Designing a small binder for a HigA family antidote protein

Near the end of our target's chain sat a tryptophan, its broad ring offering a binder something to lean against. The target was an addiction module antidote protein of the HigA family, from Pseudomonadota, or possibly one domain of it.

Here was the target sequence: MSREVALVHPGEILLKDWLEPLGISQYALANAIGVPRRRINEIVRGQRAISADTATRLGAFFDVDAQGWLALQAWGIG

And here was the starting minibinder, 81 residues long: MEELIKEFNELLEEIKEYAAFDPPAEEMAKWVIRFLKKAAKAALNSKSSEEEKKEALRKLIEVAKRWKNRFKILRELAKSQ

Modelled complex:
Amino acid sequence: MSREVALVHPGEILLKDWLEPLGISQYALANAIGVPRRRINEIVRGQRAISADTATRLGAFFDVDAQGWLALQAWGIG
Amino acid sequence: MEELIKEFNELLEEIKEYAAFDPPAEEMAKWVIRFLKKAAKAALNSKSSEEEKKEALRKLIEVAKRWKNRFKILRELAKSQ
Repeated sequence: MSREVALVHPGEILLKDWLEPLGISQYALANAIGVPRRRINEIVRGQRAISADTATRLGAFFDVDAQGWLALQAWGIG
Repeated sequence: MEELIKEFNELLEEIKEYAAFDPPAEEMAKWVIRFLKKAAKAALNSKSSEEEKKEALRKLIEVAKRWKNRFKILRELAKSQ
């Protein structure tokens, strides 16, 4: 019931809610924000947390507050 | 296209309504709505074909529906506290 919502990883949100609807590949995102492609892949797969540095870069790329990524992580990390 | 835009905007209003139970939820909803509006604007202003623009907007509508449901569930959990 509520476990899926409470445990939704921010990487899944990045992939399903942001990258896929916009047609942005993980490679294109990594290149645009200046991080290794592996870092984006690990985040999307739920194997790496979104660091403050990555949240700042995502915020700049998407033109949204970086704090949203960090708040989302606080909600979704079990 | 006009019907898709109307549906999208209605979903954004619902997200605001479902998130109103708690100030942190309201702030998250503002962040989500800001992103969805920017993404929709970018899709509609792209050089893509009309059908590609509609498909992009349909995908954003699905995202908006997921966020509406997430806030609905969070509101219900807050009530059980």

Every structure and binding outcome I describe was computed, and none was measured. The binder faced the target with its second and third helices. In each round, a script made one replacement in the best binder so far, which I will call the incumbent.

We began with tyrosine in place of Arg66, on the binder's third helix. Against the incumbent, this was predicted to make a poorer binder. The arginine had formed a salt bridge with the target's Asp17 and a hydrogen bond to the backbone of its Lys16. The variant could not be placed with confidence, but tyrosine has no positive charge to offer an aspartate, which was a plausible cause.

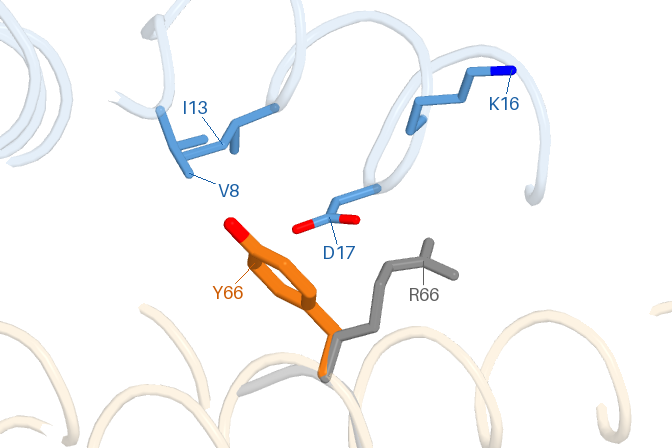
Tyrosine (orange) in place of binder Arg66 (gray), laid onto the earlier design's pose, with target Val8, Ile13, Lys16 and Asp17 in blue. Throughout, dashed lines are the polar contacts of just the one model drawn; the description keeps to bonds found in a majority of the models.

Round two put glutamine in place of Pro24, on the second helix. In silico, affinity was about on par with the incumbent. Both side chains only grazed the target's Trp75, the tryptophan I opened with, so there was probably little to gain or lose. The proline stayed.

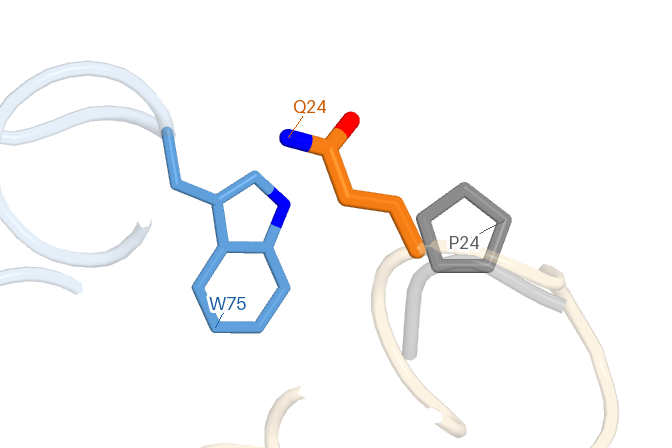
Glutamine in place of binder Pro24, with target Trp75.

Next door, with phenylalanine in place of Ala25, the binder's hold was expected to stay much the same. Alanine had just brushed the target's Trp75, whereas phenylalanine rested against it. Aromatic rings often pair well, yet this added contact brought no clear benefit and was not kept.

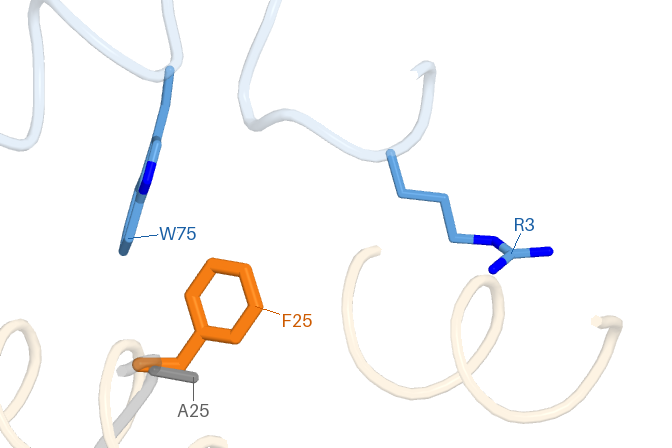
Phenylalanine in place of binder Ala25, with target Arg3 and Trp75.

Arginine in place of Phe35, further along that helix, was predicted to hinder binding. The phenylalanine had nestled against the target's Trp18 and Leu22, and no reliable arrangement emerged for the variant. My inference was that this greasy patch gave a charged group little in return for shedding its water.

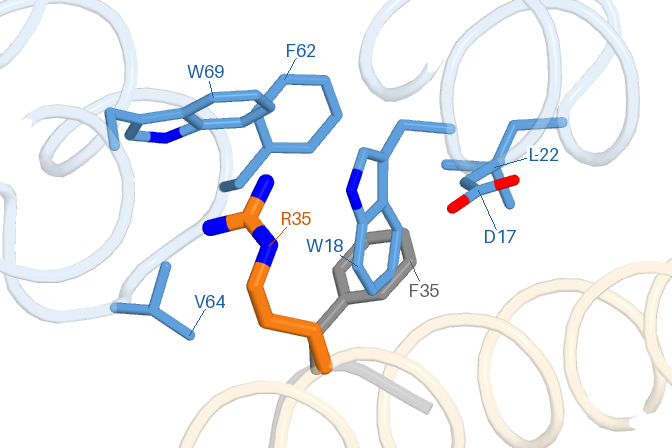
Arginine in place of binder Phe35, with target Trp18, Leu22, Phe62, Val64 and Trp69.

Round five tried asparagine in place of Arg66, and the prediction was a poorer binder than the incumbent. How it sat on the target was uncertain. Asparagine can donate hydrogen bonds, but it is short and neutral, and presumably could not reproduce arginine's links to the target's Lys16 and Asp17.

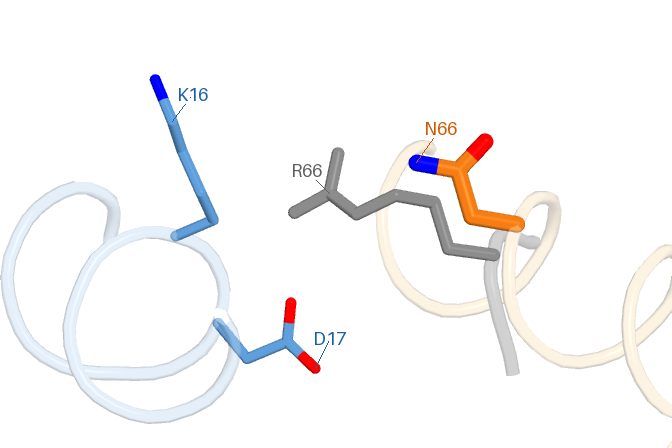
Asparagine in place of binder Arg66, with target Lys16 and Asp17.

With phenylalanine in place of Lys59, on the third helix, computed affinity declined. The lysine had lain against the target's Pro21. A ring can sit well on proline, so that contact did not explain the loss, and the variant gave no trustworthy structure to consult.

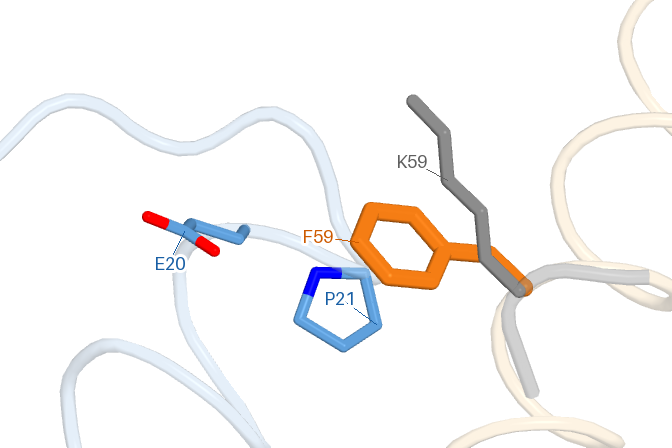
Phenylalanine in place of binder Lys59, with target Glu20 and Pro21.

Given isoleucine in place of Met28, on the second helix, the binder's hold was expected to tighten. Methionine had touched the target's Ala71, Leu72 and Trp75. Isoleucine kept the leucine and tryptophan, while elsewhere the binder's Lys38 gained contact with the target's Val64. Perhaps a compact, less flexible side chain fitted this nonpolar surface at lower cost. This variant became the incumbent.

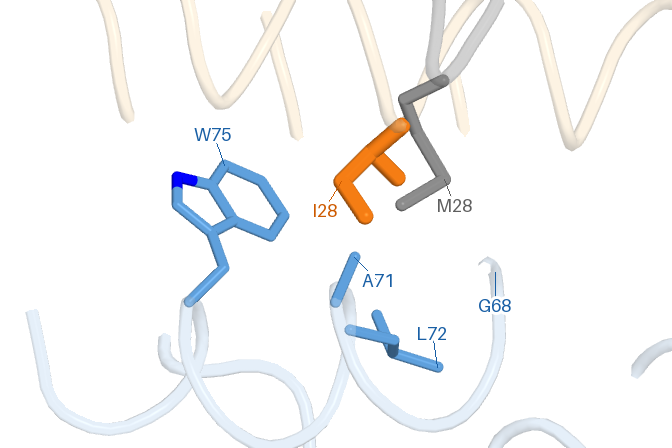
Isoleucine in place of binder Met28, with target Gly68, Ala71, Leu72 and Trp75.

In round eight, lysine in place of Val63, on the third helix, was predicted to hinder binding severely. Valine had fitted against the target's Asp17 and Pro21. You might think a lysine would welcome the nearby acid, but no convincing complex emerged. The space may have been too tight for a long, charged side chain.

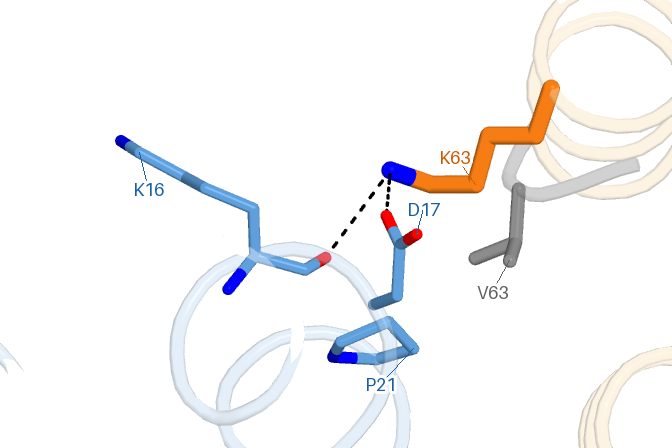
Lysine in place of binder Val63, with target Lys16, Asp17 and Pro21.

Then came tyrosine in place of Trp31, on the second helix, modelled as a weaker binder than the incumbent. The tryptophan had spread across the target's Trp18, Val64, Asp65, Gly68, Trp69 and Leu72, and had hydrogen bonded to the backbone of that aspartate. Tyrosine's placement remained doubtful. Its smaller ring probably could not cover the same surface.

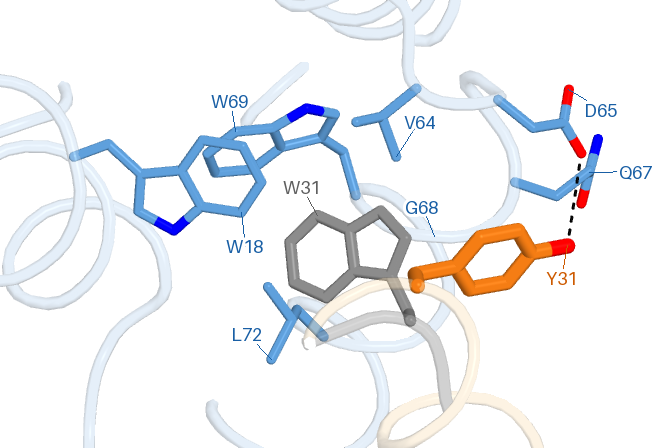
Tyrosine in place of binder Trp31, with target Trp18, Val64, Asp65, Gly68, Trp69 and Leu72.

Round ten put leucine in place of Arg70, on the third helix. In silico, affinity roughly matched the incumbent's. A salt bridge to the target's Asp17 gave way to nonpolar contact with its Trp75. The changes may have cancelled, or this bridge may have mattered little while the binder still had Arg66. The incumbent stood.

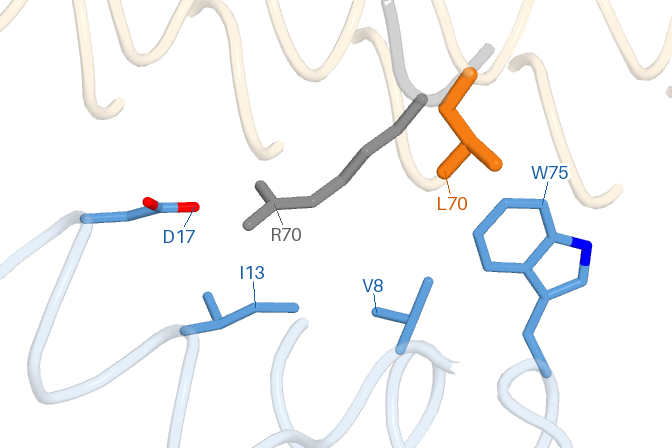
Leucine in place of binder Arg70, with target Val8, Ile13, Asp17 and Trp75.

A turn further along, with alanine in place of Leu74, the hold was predicted to tighten greatly. Both residues lay against the target's Trp75, so the contacts alone did not explain the gain. One reading was that leucine had crowded the ring, and that a lone methyl group let the surfaces settle together. The alanine was carried forward alongside the binder's Ile28.

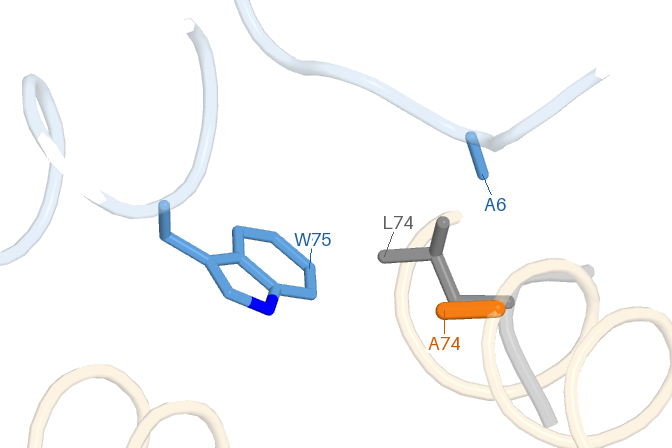
Alanine in place of binder Leu74, with target Ala6 and Trp75.

Valine in place of that new Ala74 was computed to hinder binding. It retained the target's Trp75 and also reached its Ala6, so touching more residues was no guarantee of a better fit. With valine and leucine both behind alanine, small size seemed to be what suited this position, and alanine stayed.

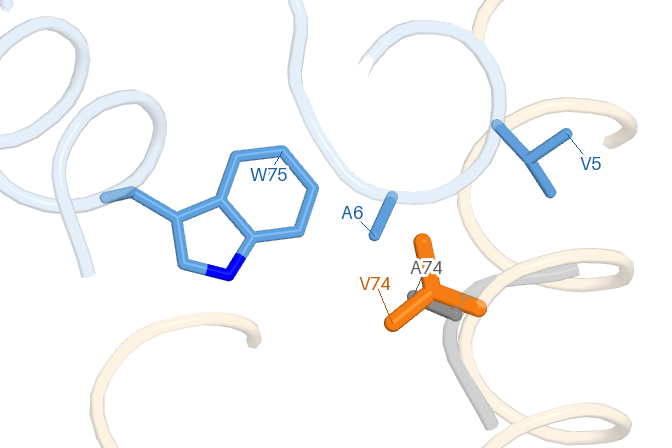
Valine in place of binder Ala74, with target Val5, Ala6 and Trp75.

Round thirteen brought glutamine in place of Arg66, predicted to leave a far poorer binder than the incumbent. No dependable binding geometry was found. Glutamine reaches further than asparagine and might in principle bond to the target's Lys16 backbone, but it could not supply the salt bridge to the target's Asp17. That again suggested a role for charge.

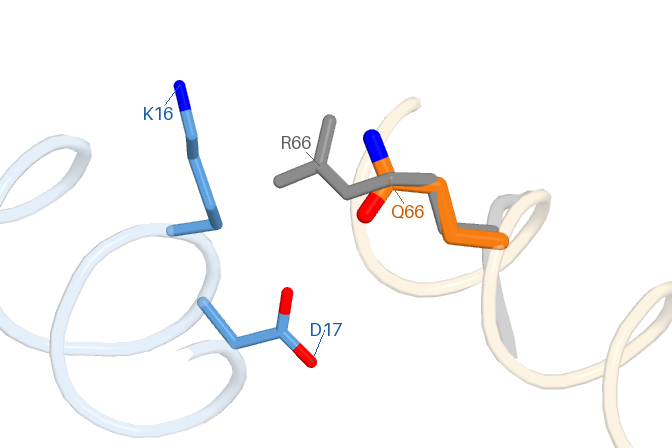
Glutamine in place of binder Arg66, with target Lys16 and Asp17.

With phenylalanine in place of Ile28, modelled affinity fell sharply. In the incumbent of that round, isoleucine sat against the target's Ala71, Leu72 and Trp75, while the variant's position was unresolved. All the residues tried here were hydrophobic, so I suspected shape: a rigid ring may not have fitted where isoleucine and methionine had.

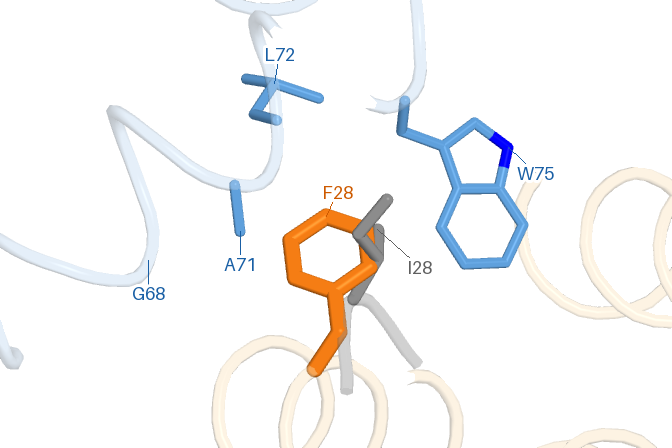
Phenylalanine in place of binder Ile28, with target Gly68, Ala71, Leu72 and Trp75.

Given lysine in place of Arg34, on the second helix, the grip was expected to hold about steady. Arginine's salt bridge with the target's Asp65 was exchanged for contact with its Val64. The binder's Trp31 gained contact with target Asp65, its Phe35 lost target Val64, and its Lys38 lost a hydrogen bond to the backbone of target Asp63. These shifts apparently balanced out, and arginine was retained.

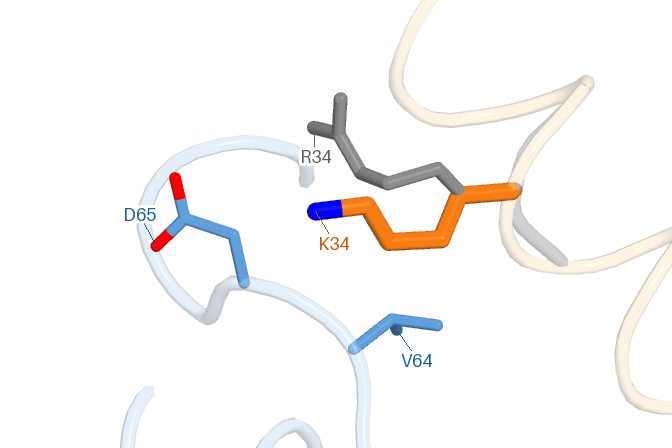
Lysine in place of binder Arg34, with target Val64 and Asp65.

In round sixteen, aspartate in place of Arg66 was predicted to hinder binding badly. The complex could not be modelled with any assurance. The replacement removed the side chain that had held the target's Lys16 backbone and Asp17, and probably set one negative charge against another.

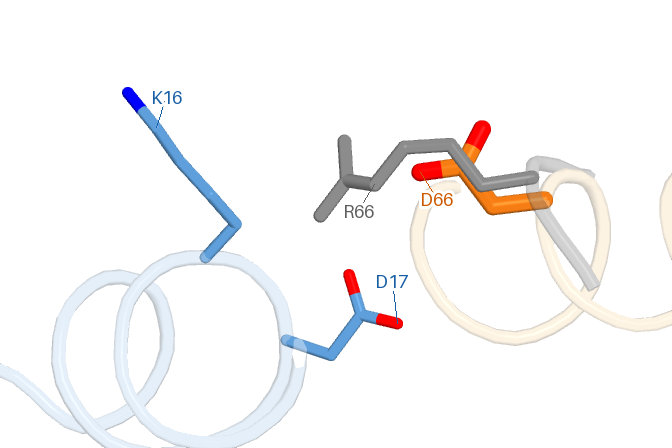
Aspartate in place of binder Arg66, with target Lys16 and Asp17.

Next was methionine in place of Val32, on the second helix, and the prediction was a better binder than the incumbent. Valine had made no consistent contact with the target, whereas methionine reached its Trp18. The longer, flexible side chain seemed to extend the nonpolar surface that the binder's Trp31 and Phe35 already presented to that ring. This replacement was carried forward too.

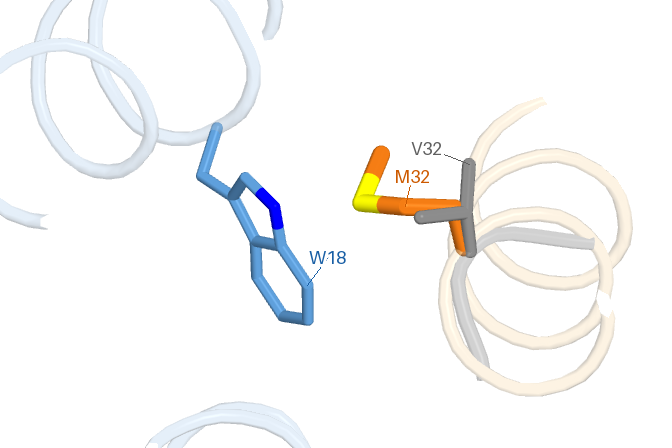
Methionine in place of binder Val32, with target Trp18.

With phenylalanine in place of Trp31, computed affinity dropped below the new incumbent's. The ring still met the target's Trp18, Gly68 and Trp69 and picked up its Val64, but lost its Leu72 and Asp65, including the backbone hydrogen bond. The binder's Arg34 shifted from target Asp65 to target Asp63 and Val64, while binder Lys38 lost target Val64 and binder Ile73 lost target Ala6. Taken with tyrosine, this suggested that tryptophan's breadth and its well-placed ring NH both counted.

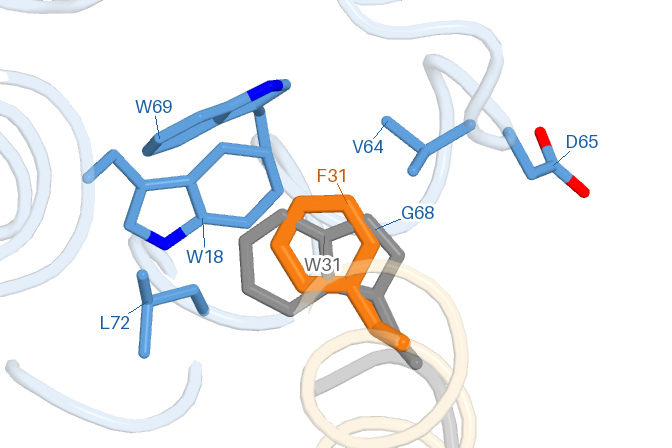
Phenylalanine in place of binder Trp31, with target Trp18, Val64, Asp65, Gly68, Trp69 and Leu72.

Round nineteen put arginine in place of Trp31, and the hold was expected to loosen greatly. There was no credible bound structure to inspect. Arginine can donate hydrogen bonds, but its charge probably sat poorly among the target's Trp18, Trp69 and Leu72, where the tryptophan had rested.

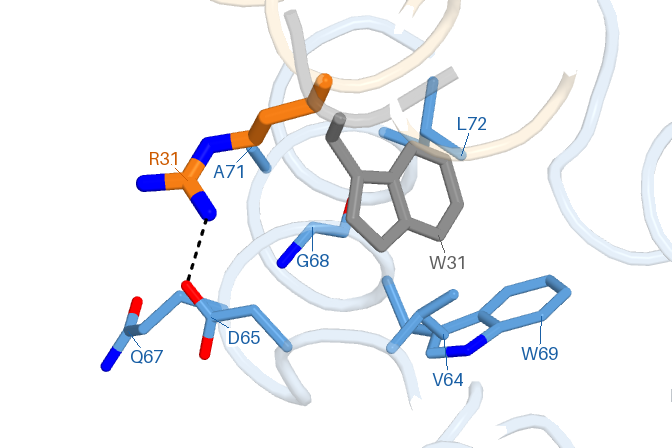
Arginine in place of binder Trp31, with target Val64, Asp65, Gly68, Trp69 and Leu72.

The best design overall therefore carried isoleucine in place of Met28, methionine in place of Val32 and alanine in place of Leu74. It was predicted to bind far better than the start, and its interface was modelled with confidence.

Here was its sequence: MEELIKEFNELLEEIKEYAAFDPPAEEIAKWMIRFLKKAAKAALNSKSSEEEKKEALRKLIEVAKRWKNRFKIARELAKSQ

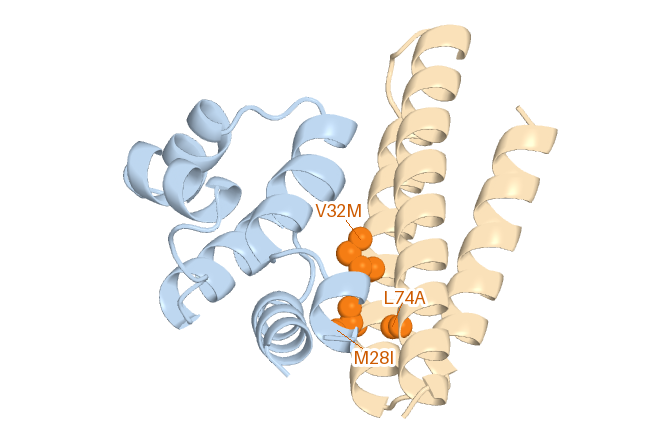
The whole final complex, with the target in pale blue, the binder in pale orange and the binder's Ile28, Met32 and Ala74 side chains as orange spheres.

So what did this target want? On the binder's second helix, the predictions favored a hydrophobic face: Trp31 for its broad ring and its bond to the target's Asp65 backbone, Met32 and Phe35 against the target's Trp18, and a compact Ile28 beside the target's Leu72 and Trp75. On the third helix, they favored the long, positive Arg66 at the target's Asp17, Lys59 and Val63 left alone beside the target's Pro21, and a very small Ala74 against the target's Trp75.

Binder positions 24, 25, 34 and 70 each tolerated the one replacement tried. The predictions argued against positive charge at binder positions 31, 35 and 63, smaller rings at 31, neutral or acidic residues at 66, phenylalanine at 28 or 59, and more bulk than alanine at 74.